Side-chain swaps in a minibinder against ribosomal protein uL22

The target is large ribosomal subunit protein uL22 from Cenarchaeum symbiosum.

Target sequence: MGDFGYSFEGYDPTRHVRASLREKQISHKHAREISLHIRGMTVEKARDFLQAVIEKKRAVPFRRFKRQVGHRSDPGVMAGRYPEKSAAEFIKLLDNLESNAEYKGMDLDRLTIVGAVAHKGILIKRFIPRAMGRSTPKNNVLTHVELVAREA

Starting binder: GEEEEAEAREERKEEEMYEYIERRRQELVGEFLRGVEAAGGSERLTRAAMERYYQKLSDVTANQFVAVEESQ

Computed backbone of the complex, before any changes:
Amino acid sequence: MGDFGYSFEGYDPTRHVRASLREKQISHKHAREISLHIRGMTVEKARDFLQAVIEKKRAVPFRRFKRQVGHRSDPGVMAGRYPEKSAAEFIKLLDNLESNAEYKGMDLDRLTIVGAVAHKGILIKRFIPRAMGRSTPKNNVLTHVELVAREA
Amino acid sequence: GEEEEAEAREERKEEEMYEYIERRRQELVGEFLRGVEAAGGSERLTRAAMERYYQKLSDVTANQFVAVEESQ
């Protein structure tokens, strides 16, 4: 857990790489929990973890976000879950992150996720005439994820 | 204990980061919506407004992690 809040150099494209997952049909709460868990991992380790989640061999812990919502309503929530759909999207995002890192000549074995954030998305596609079709999910809740990495 | 206090401090920092990013995101949504209005139905100009939104959102987000982790 690094020391947050006090660096002012900002993003440096010669030392950092990033990728984003734009407006995907996955739970933003699941994505936020996954983001919290993989922050600090190498991309290789994060990929292995996410693959294990898809295979239901490891669970994503729903811990800090759920605890901050107040009194626990159900111990089962603390046992974690297998958000397979979200994990699959994060693997695709890691693929993009690695491709960006390869383009910059970075060592993928040392590529470490230093930032991971997930937000509720917006239905931006509904503002493009063709996008008003039936591509919108039934709940219309989309998610946006950002990853930032550098060589450790 | 000290460990519990450290975890609570980290959780508060995490929430403060998300609160800040959400405030900035809301500003960027407003800019995006104004850009869509100015586009007047043009698909090309609407996509340009979308791309500016995503680029600025990514900048806000990335600077939070890079600024926090790296020393001057």

All structures and outcomes here are computed predictions, not measurements.

Q: What does F65I, in the binder's second helix, do to the starting design?

A: Predicted affinity is far lower. Phe65 lies against target Arg39 and the strand from Val114 to Val117. The mutant cannot be placed reliably, so its contacts offer no explanation.

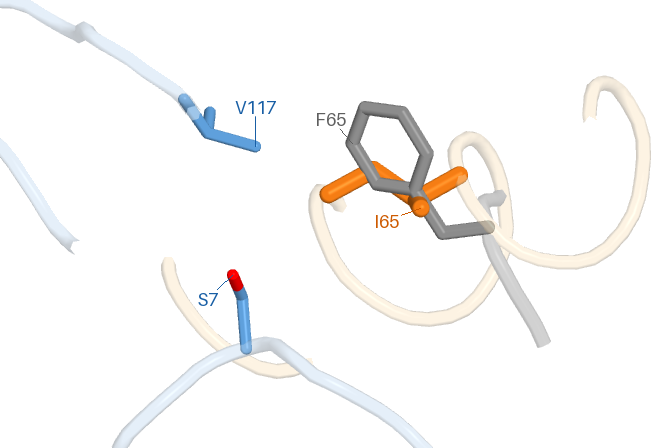
F65I near target Ser7 and Val117, with the old binder overlaid on the new pose (old side chain gray, new orange, target blue). These views use one predicted model apiece and draw its polar contacts as dashes; the text follows the consensus of the predictions, so the two can differ.

Q: How about Q55S with F65Q, both in helix 2?

A: The pair comes out behind the start in the prediction. Gln65 hydrogen-bonds to the backbone of target Ala116 and Val117 but leaves Arg39 and Val114, perhaps a poor trade for nonpolar packing. Binder position 55 only grazes the target either way.

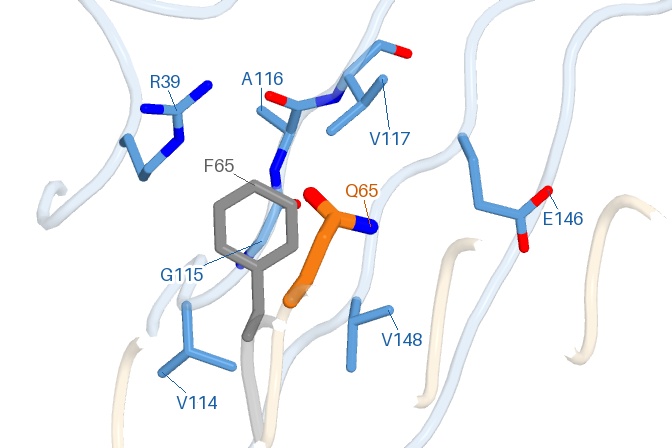
F65Q beside target Arg39 and Val114 to Val117.

Q: What follows from R25K in helix 1 and E69Y in helix 2?

A: Predicted affinity is higher, making this the best design so far. Arg25 only skimmed the target, whereas Lys25 rests on target His119 and Ile122 and hydrogen-bonds to His119 and the Lys120 backbone. Tyr69 gives up a salt bridge to target Arg150. The lysine's closer fit may explain the gain, but neither swap is tested alone.

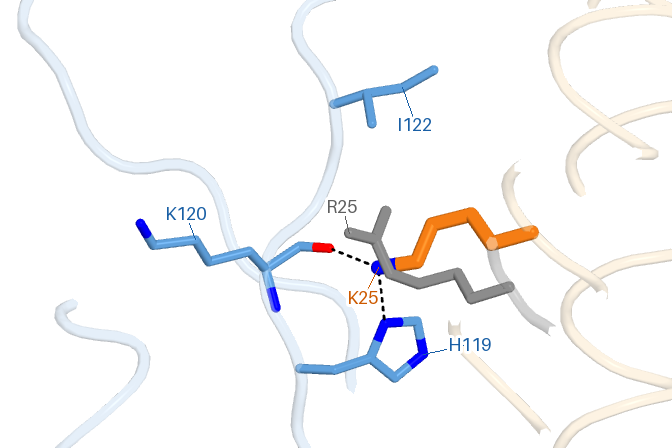
R25K with target His119, Lys120 and Ile122.

Q: On that design, how do S58Q and E70F in helix 2 fare?

A: They fall behind in the prediction. Gln58 adds a hydrogen bond to target Ser20, but Phe70 forfeits salt bridges to target Arg15 and Arg150, which may be the greater cost.

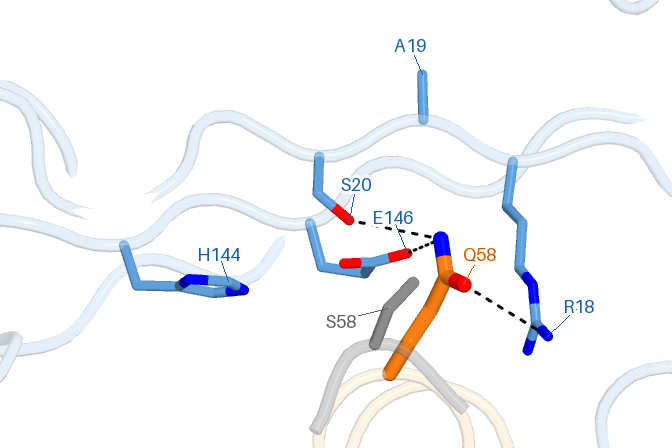
S58Q among target Arg18, Ser20 and Glu146.

Q: What about E11V in helix 1, G41M in the loop and Y54F in helix 2?

A: Predicted affinity is much lower, and no reliable pose emerges. Glu11 had leaned on target Arg64, and Tyr54 on target Arg22, Glu23 and Ile124, while Gly41 had no lasting contact. Losing polar groups or loop flexibility could each matter.

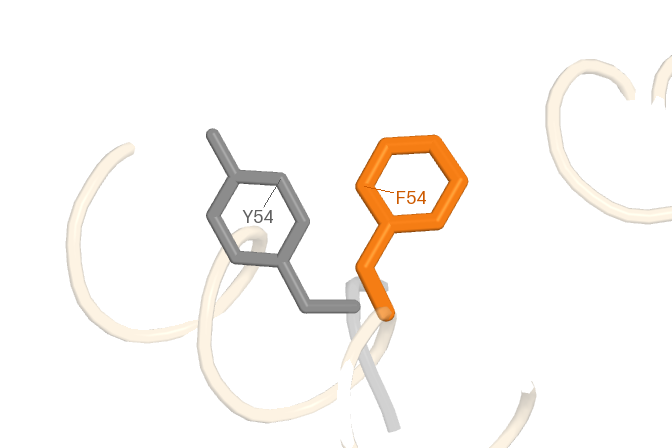
Y54F, with the old binder overlaid on the new pose.

Q: How does A62D in helix 2 compare?

A: It comes out far behind in the prediction, with its placement uncertain. Ala62 sits just within reach of target Tyr11, Arg18, Glu146 and Val148. A carboxylate here may be poorly hydrated or repelled by Glu146.

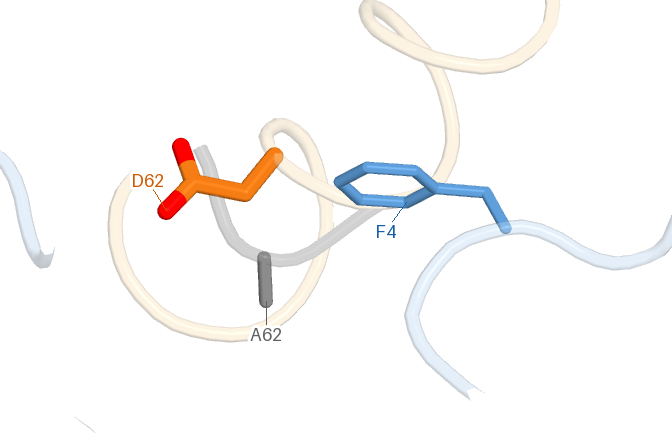
A62D near target Phe4, with the old binder overlaid on the new pose.

Q: What do Q55D and A67Y in helix 2 do?

A: Predicted affinity is essentially unchanged, and neither is kept. Both positions had been marginal to the interface. Asp55 now pairs with target Arg22 and Tyr67 meets target Glu9, but helix 1 loses some packing on target His119, possibly cancelling any benefit.

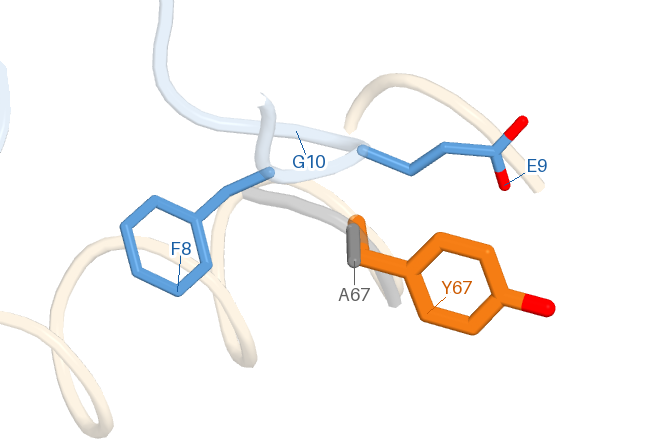
A67Y beside target Phe8, Glu9 and Gly10.

Q: What happens when Y18F removes a hydroxyl from helix 1?

A: Predicted affinity is lower. The ring still contacts target Arg32 and Val117 to His119, but the hydrogen bond to the Ala118 backbone is gone. As a lone swap, this suggests that the hydroxyl helps anchor the helix.

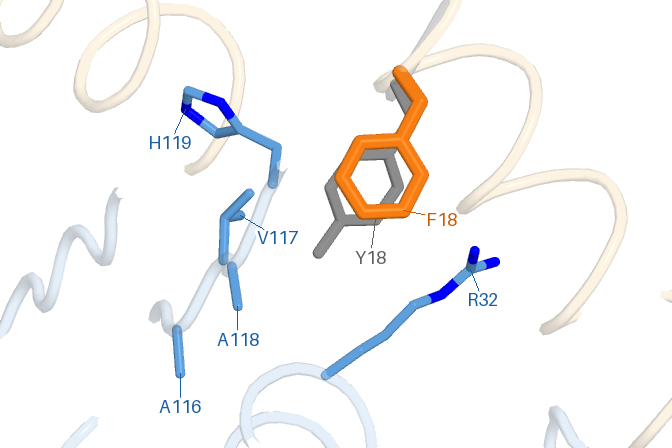
Y18F against target Arg32, Val117, Ala118 and His119.

Q: And F32L with L33V, further along helix 1?

A: This mutant lands far behind in the prediction, without a dependable pose. Phe32 had covered target Ile124, Phe127 and Ile128, and Leu33 also met Phe127. Shrinking both may loosen this hydrophobic cluster, and valine suits helices poorly, but the effects cannot be separated.

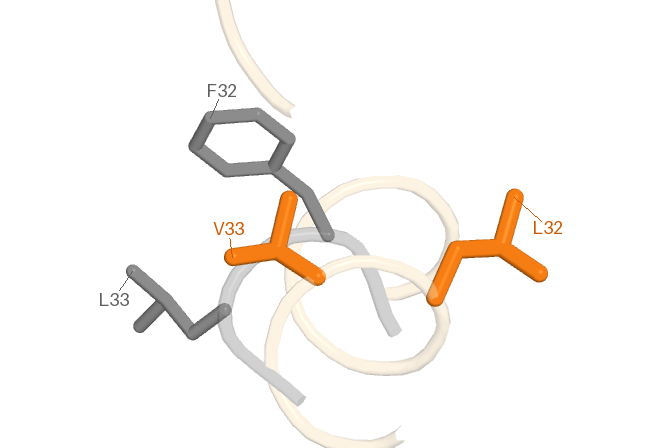
F32L and L33V, with the old binder overlaid on the new pose.

Q: What does L33E do alone?

A: Predicted affinity is slightly lower. Glu33 keeps leucine's contact with target Phe127 and adds a salt bridge to target Arg126. That pairing may not quite repay placing a charge beside an aromatic ring.

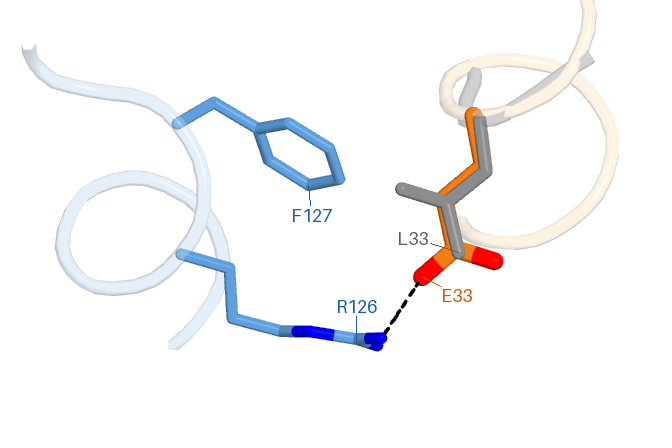
L33E with target Arg126 and Phe127.

Q: How does F65I fare with Lys25 and Tyr69 present?

A: It comes out ahead in the prediction and is carried forward. Ile65 leaves target Arg39, stays on Val114 to Val117, and reaches Glu146 and Val148. Binder Tyr69 now settles against Arg39, perhaps taking over from the missing ring. The same swap was strongly disfavored in the starting design, so its effect depends on the surrounding sequence.

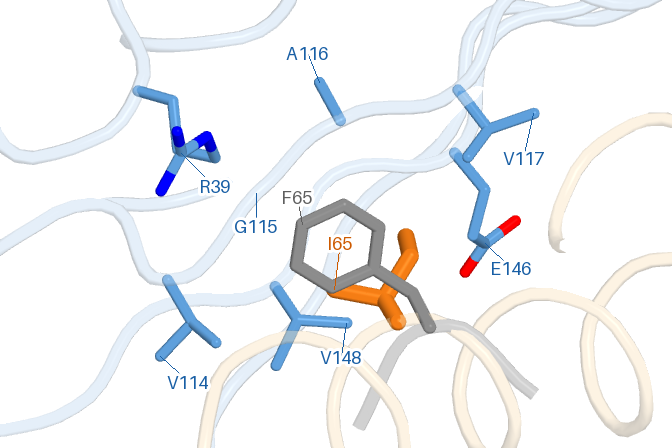
F65I among target Arg39, Val114 to Val117, Glu146 and Val148.

Q: What comes of E10L and F32L in helix 1, with A62S in helix 2?

A: Predicted affinity is higher, and all three join the best design so far. Ser62 stays against target Tyr11 and hydrogen-bonds to Arg18, plausibly a good use of a small, neutral hydroxyl. Position 32 shifts from target Ile124 to Phe127, while Leu10 drops a salt bridge to target Arg39. No single swap can take the credit.

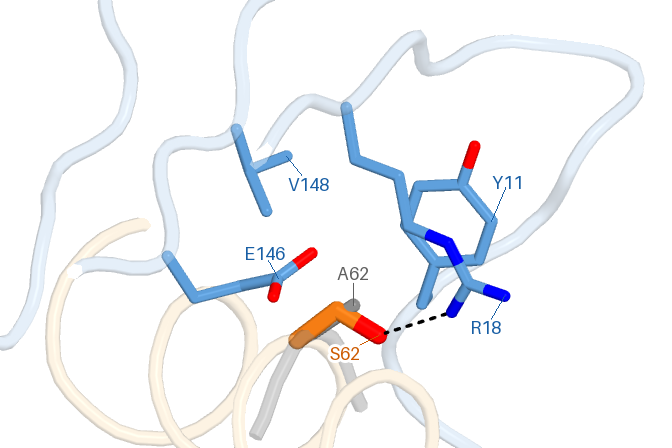
A62S with target Tyr11, Arg18, Glu146 and Val148.

Q: What if Y20E and L33E in helix 1 accompany S62A?

A: The mutant is slightly behind in the prediction. Ala62 loses the hydrogen bond to target Arg18, Glu33 again pairs with target Arg126, and binder position 20 has no consistent partner. L33E alone cost about as much, so this says little about serine's worth.

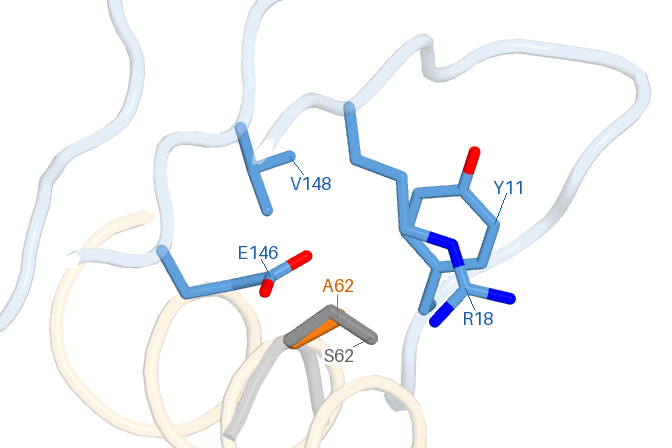
S62A with target Tyr11, Arg18, Glu146 and Val148.

Q: How about E11W in helix 1, with E43M and T61R in helix 2?

A: The prediction is about level, so none is retained. Arg61 keeps threonine's packing and adds a salt bridge to target Glu146 and a hydrogen bond to His119. Binder Lys25 loses its own bond to that histidine, possibly an even exchange. Trp11 meets target Arg64 as glutamate did, and Met43 finds no stable contact.

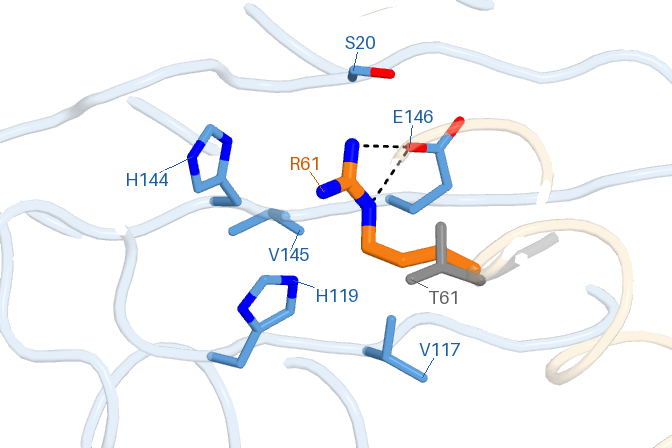
T61R near target Val117, His119 and Glu146.

Q: What is the effect of E14Y in helix 1 and V66S in helix 2?

A: Predicted affinity is lower. Tyr14 trades a salt bridge with target Arg64 for packing on Arg39. Ser66 holds target Gly10 and Tyr11 but loses His16. Either the missing charge or the reduced nonpolar surface could be responsible.

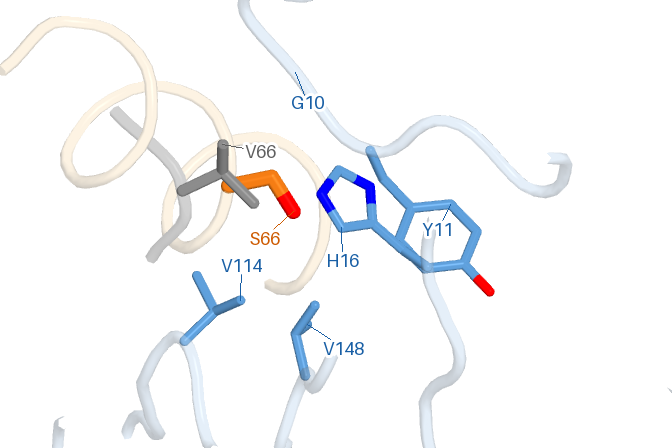
V66S beside target Gly10, Tyr11 and His16.

Q: Where do K25E and L32I, both in helix 1, leave the design?

A: They put it behind in the prediction. Glu25 moves to target Gly121 and Ile122, abandoning hydrogen bonds to His119 and the Lys120 backbone. Ile32 loses target Phe127 and only brushes Ile124. Both losses may contribute.

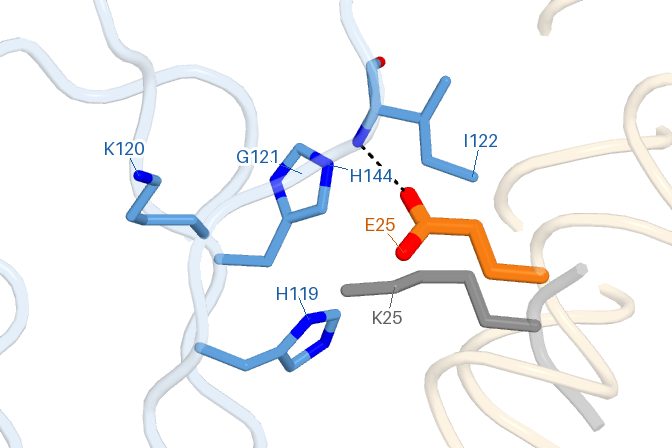
K25E along target His119 to Ile122.

Q: What about S58N and N63I in helix 2?

A: Predicted affinity is lower. Asn58 hydrogen-bonds to target Ser20 and His144 in place of Glu146, and Ile63 cannot make asparagine's bond to the target Tyr11 backbone. The earlier polar arrangement seems to fit better.

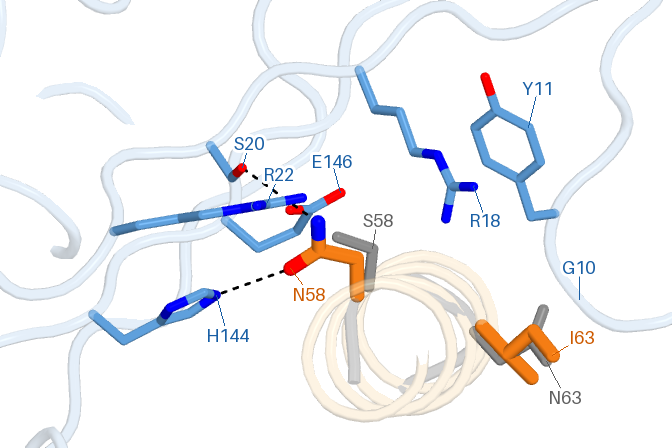
S58N and N63I with target Tyr11, Arg18, Ser20, His144 and Glu146.

The best design overall carries E10L, R25K, F32L, A62S, F65I and E69Y, and its predicted affinity is far higher than that of the start.

Final binder: GEEEEAEARLERKEEEMYEYIERRKQELVGELLRGVEAAGGSERLTRAAMERYYQKLSDVTSNQIVAVYESQ

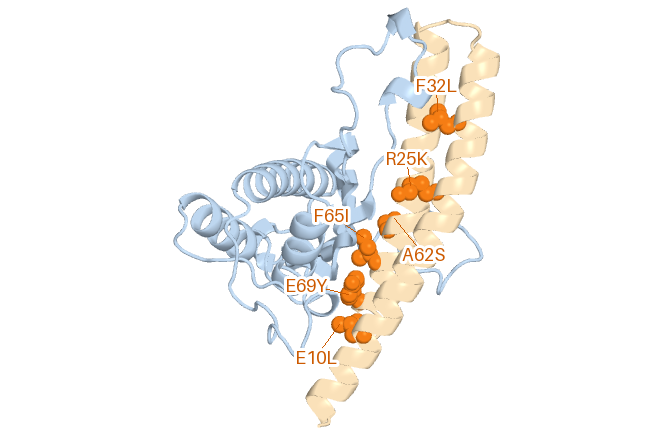
The final complex, with the target pale blue, the binder pale orange and side chains that differ from the start as orange spheres.

The predictions favor a binder that covers the target's strands with nonpolar side chains and well-placed hydrogen bonds. On helix 1, they prefer Tyr18 with its hydroxyl on the target Ala118 backbone, Lys25 at target His119, and leucines at 32 and 33 against target Phe127. On helix 2, they prefer a hydrophobic residue at 65 over target Val114 to Val117, with isoleucine favored only once Lys25 and Tyr69 are present. Small neutral residues suit binder positions 58 and 62, supported by Tyr54, Asn63 and Val66, while Glu14 and Glu70 pair with target arginines. Much of this rests on combined swaps.

The clearest things to avoid are aspartate at 62 and losing the hydroxyl at 18, along with the combinations F32L with L33V and E11V with G41M and Y54F. Extra salt bridges are no guarantee either: mutants adding them at binder positions 33, 55 or 61 show no gain in predicted affinity.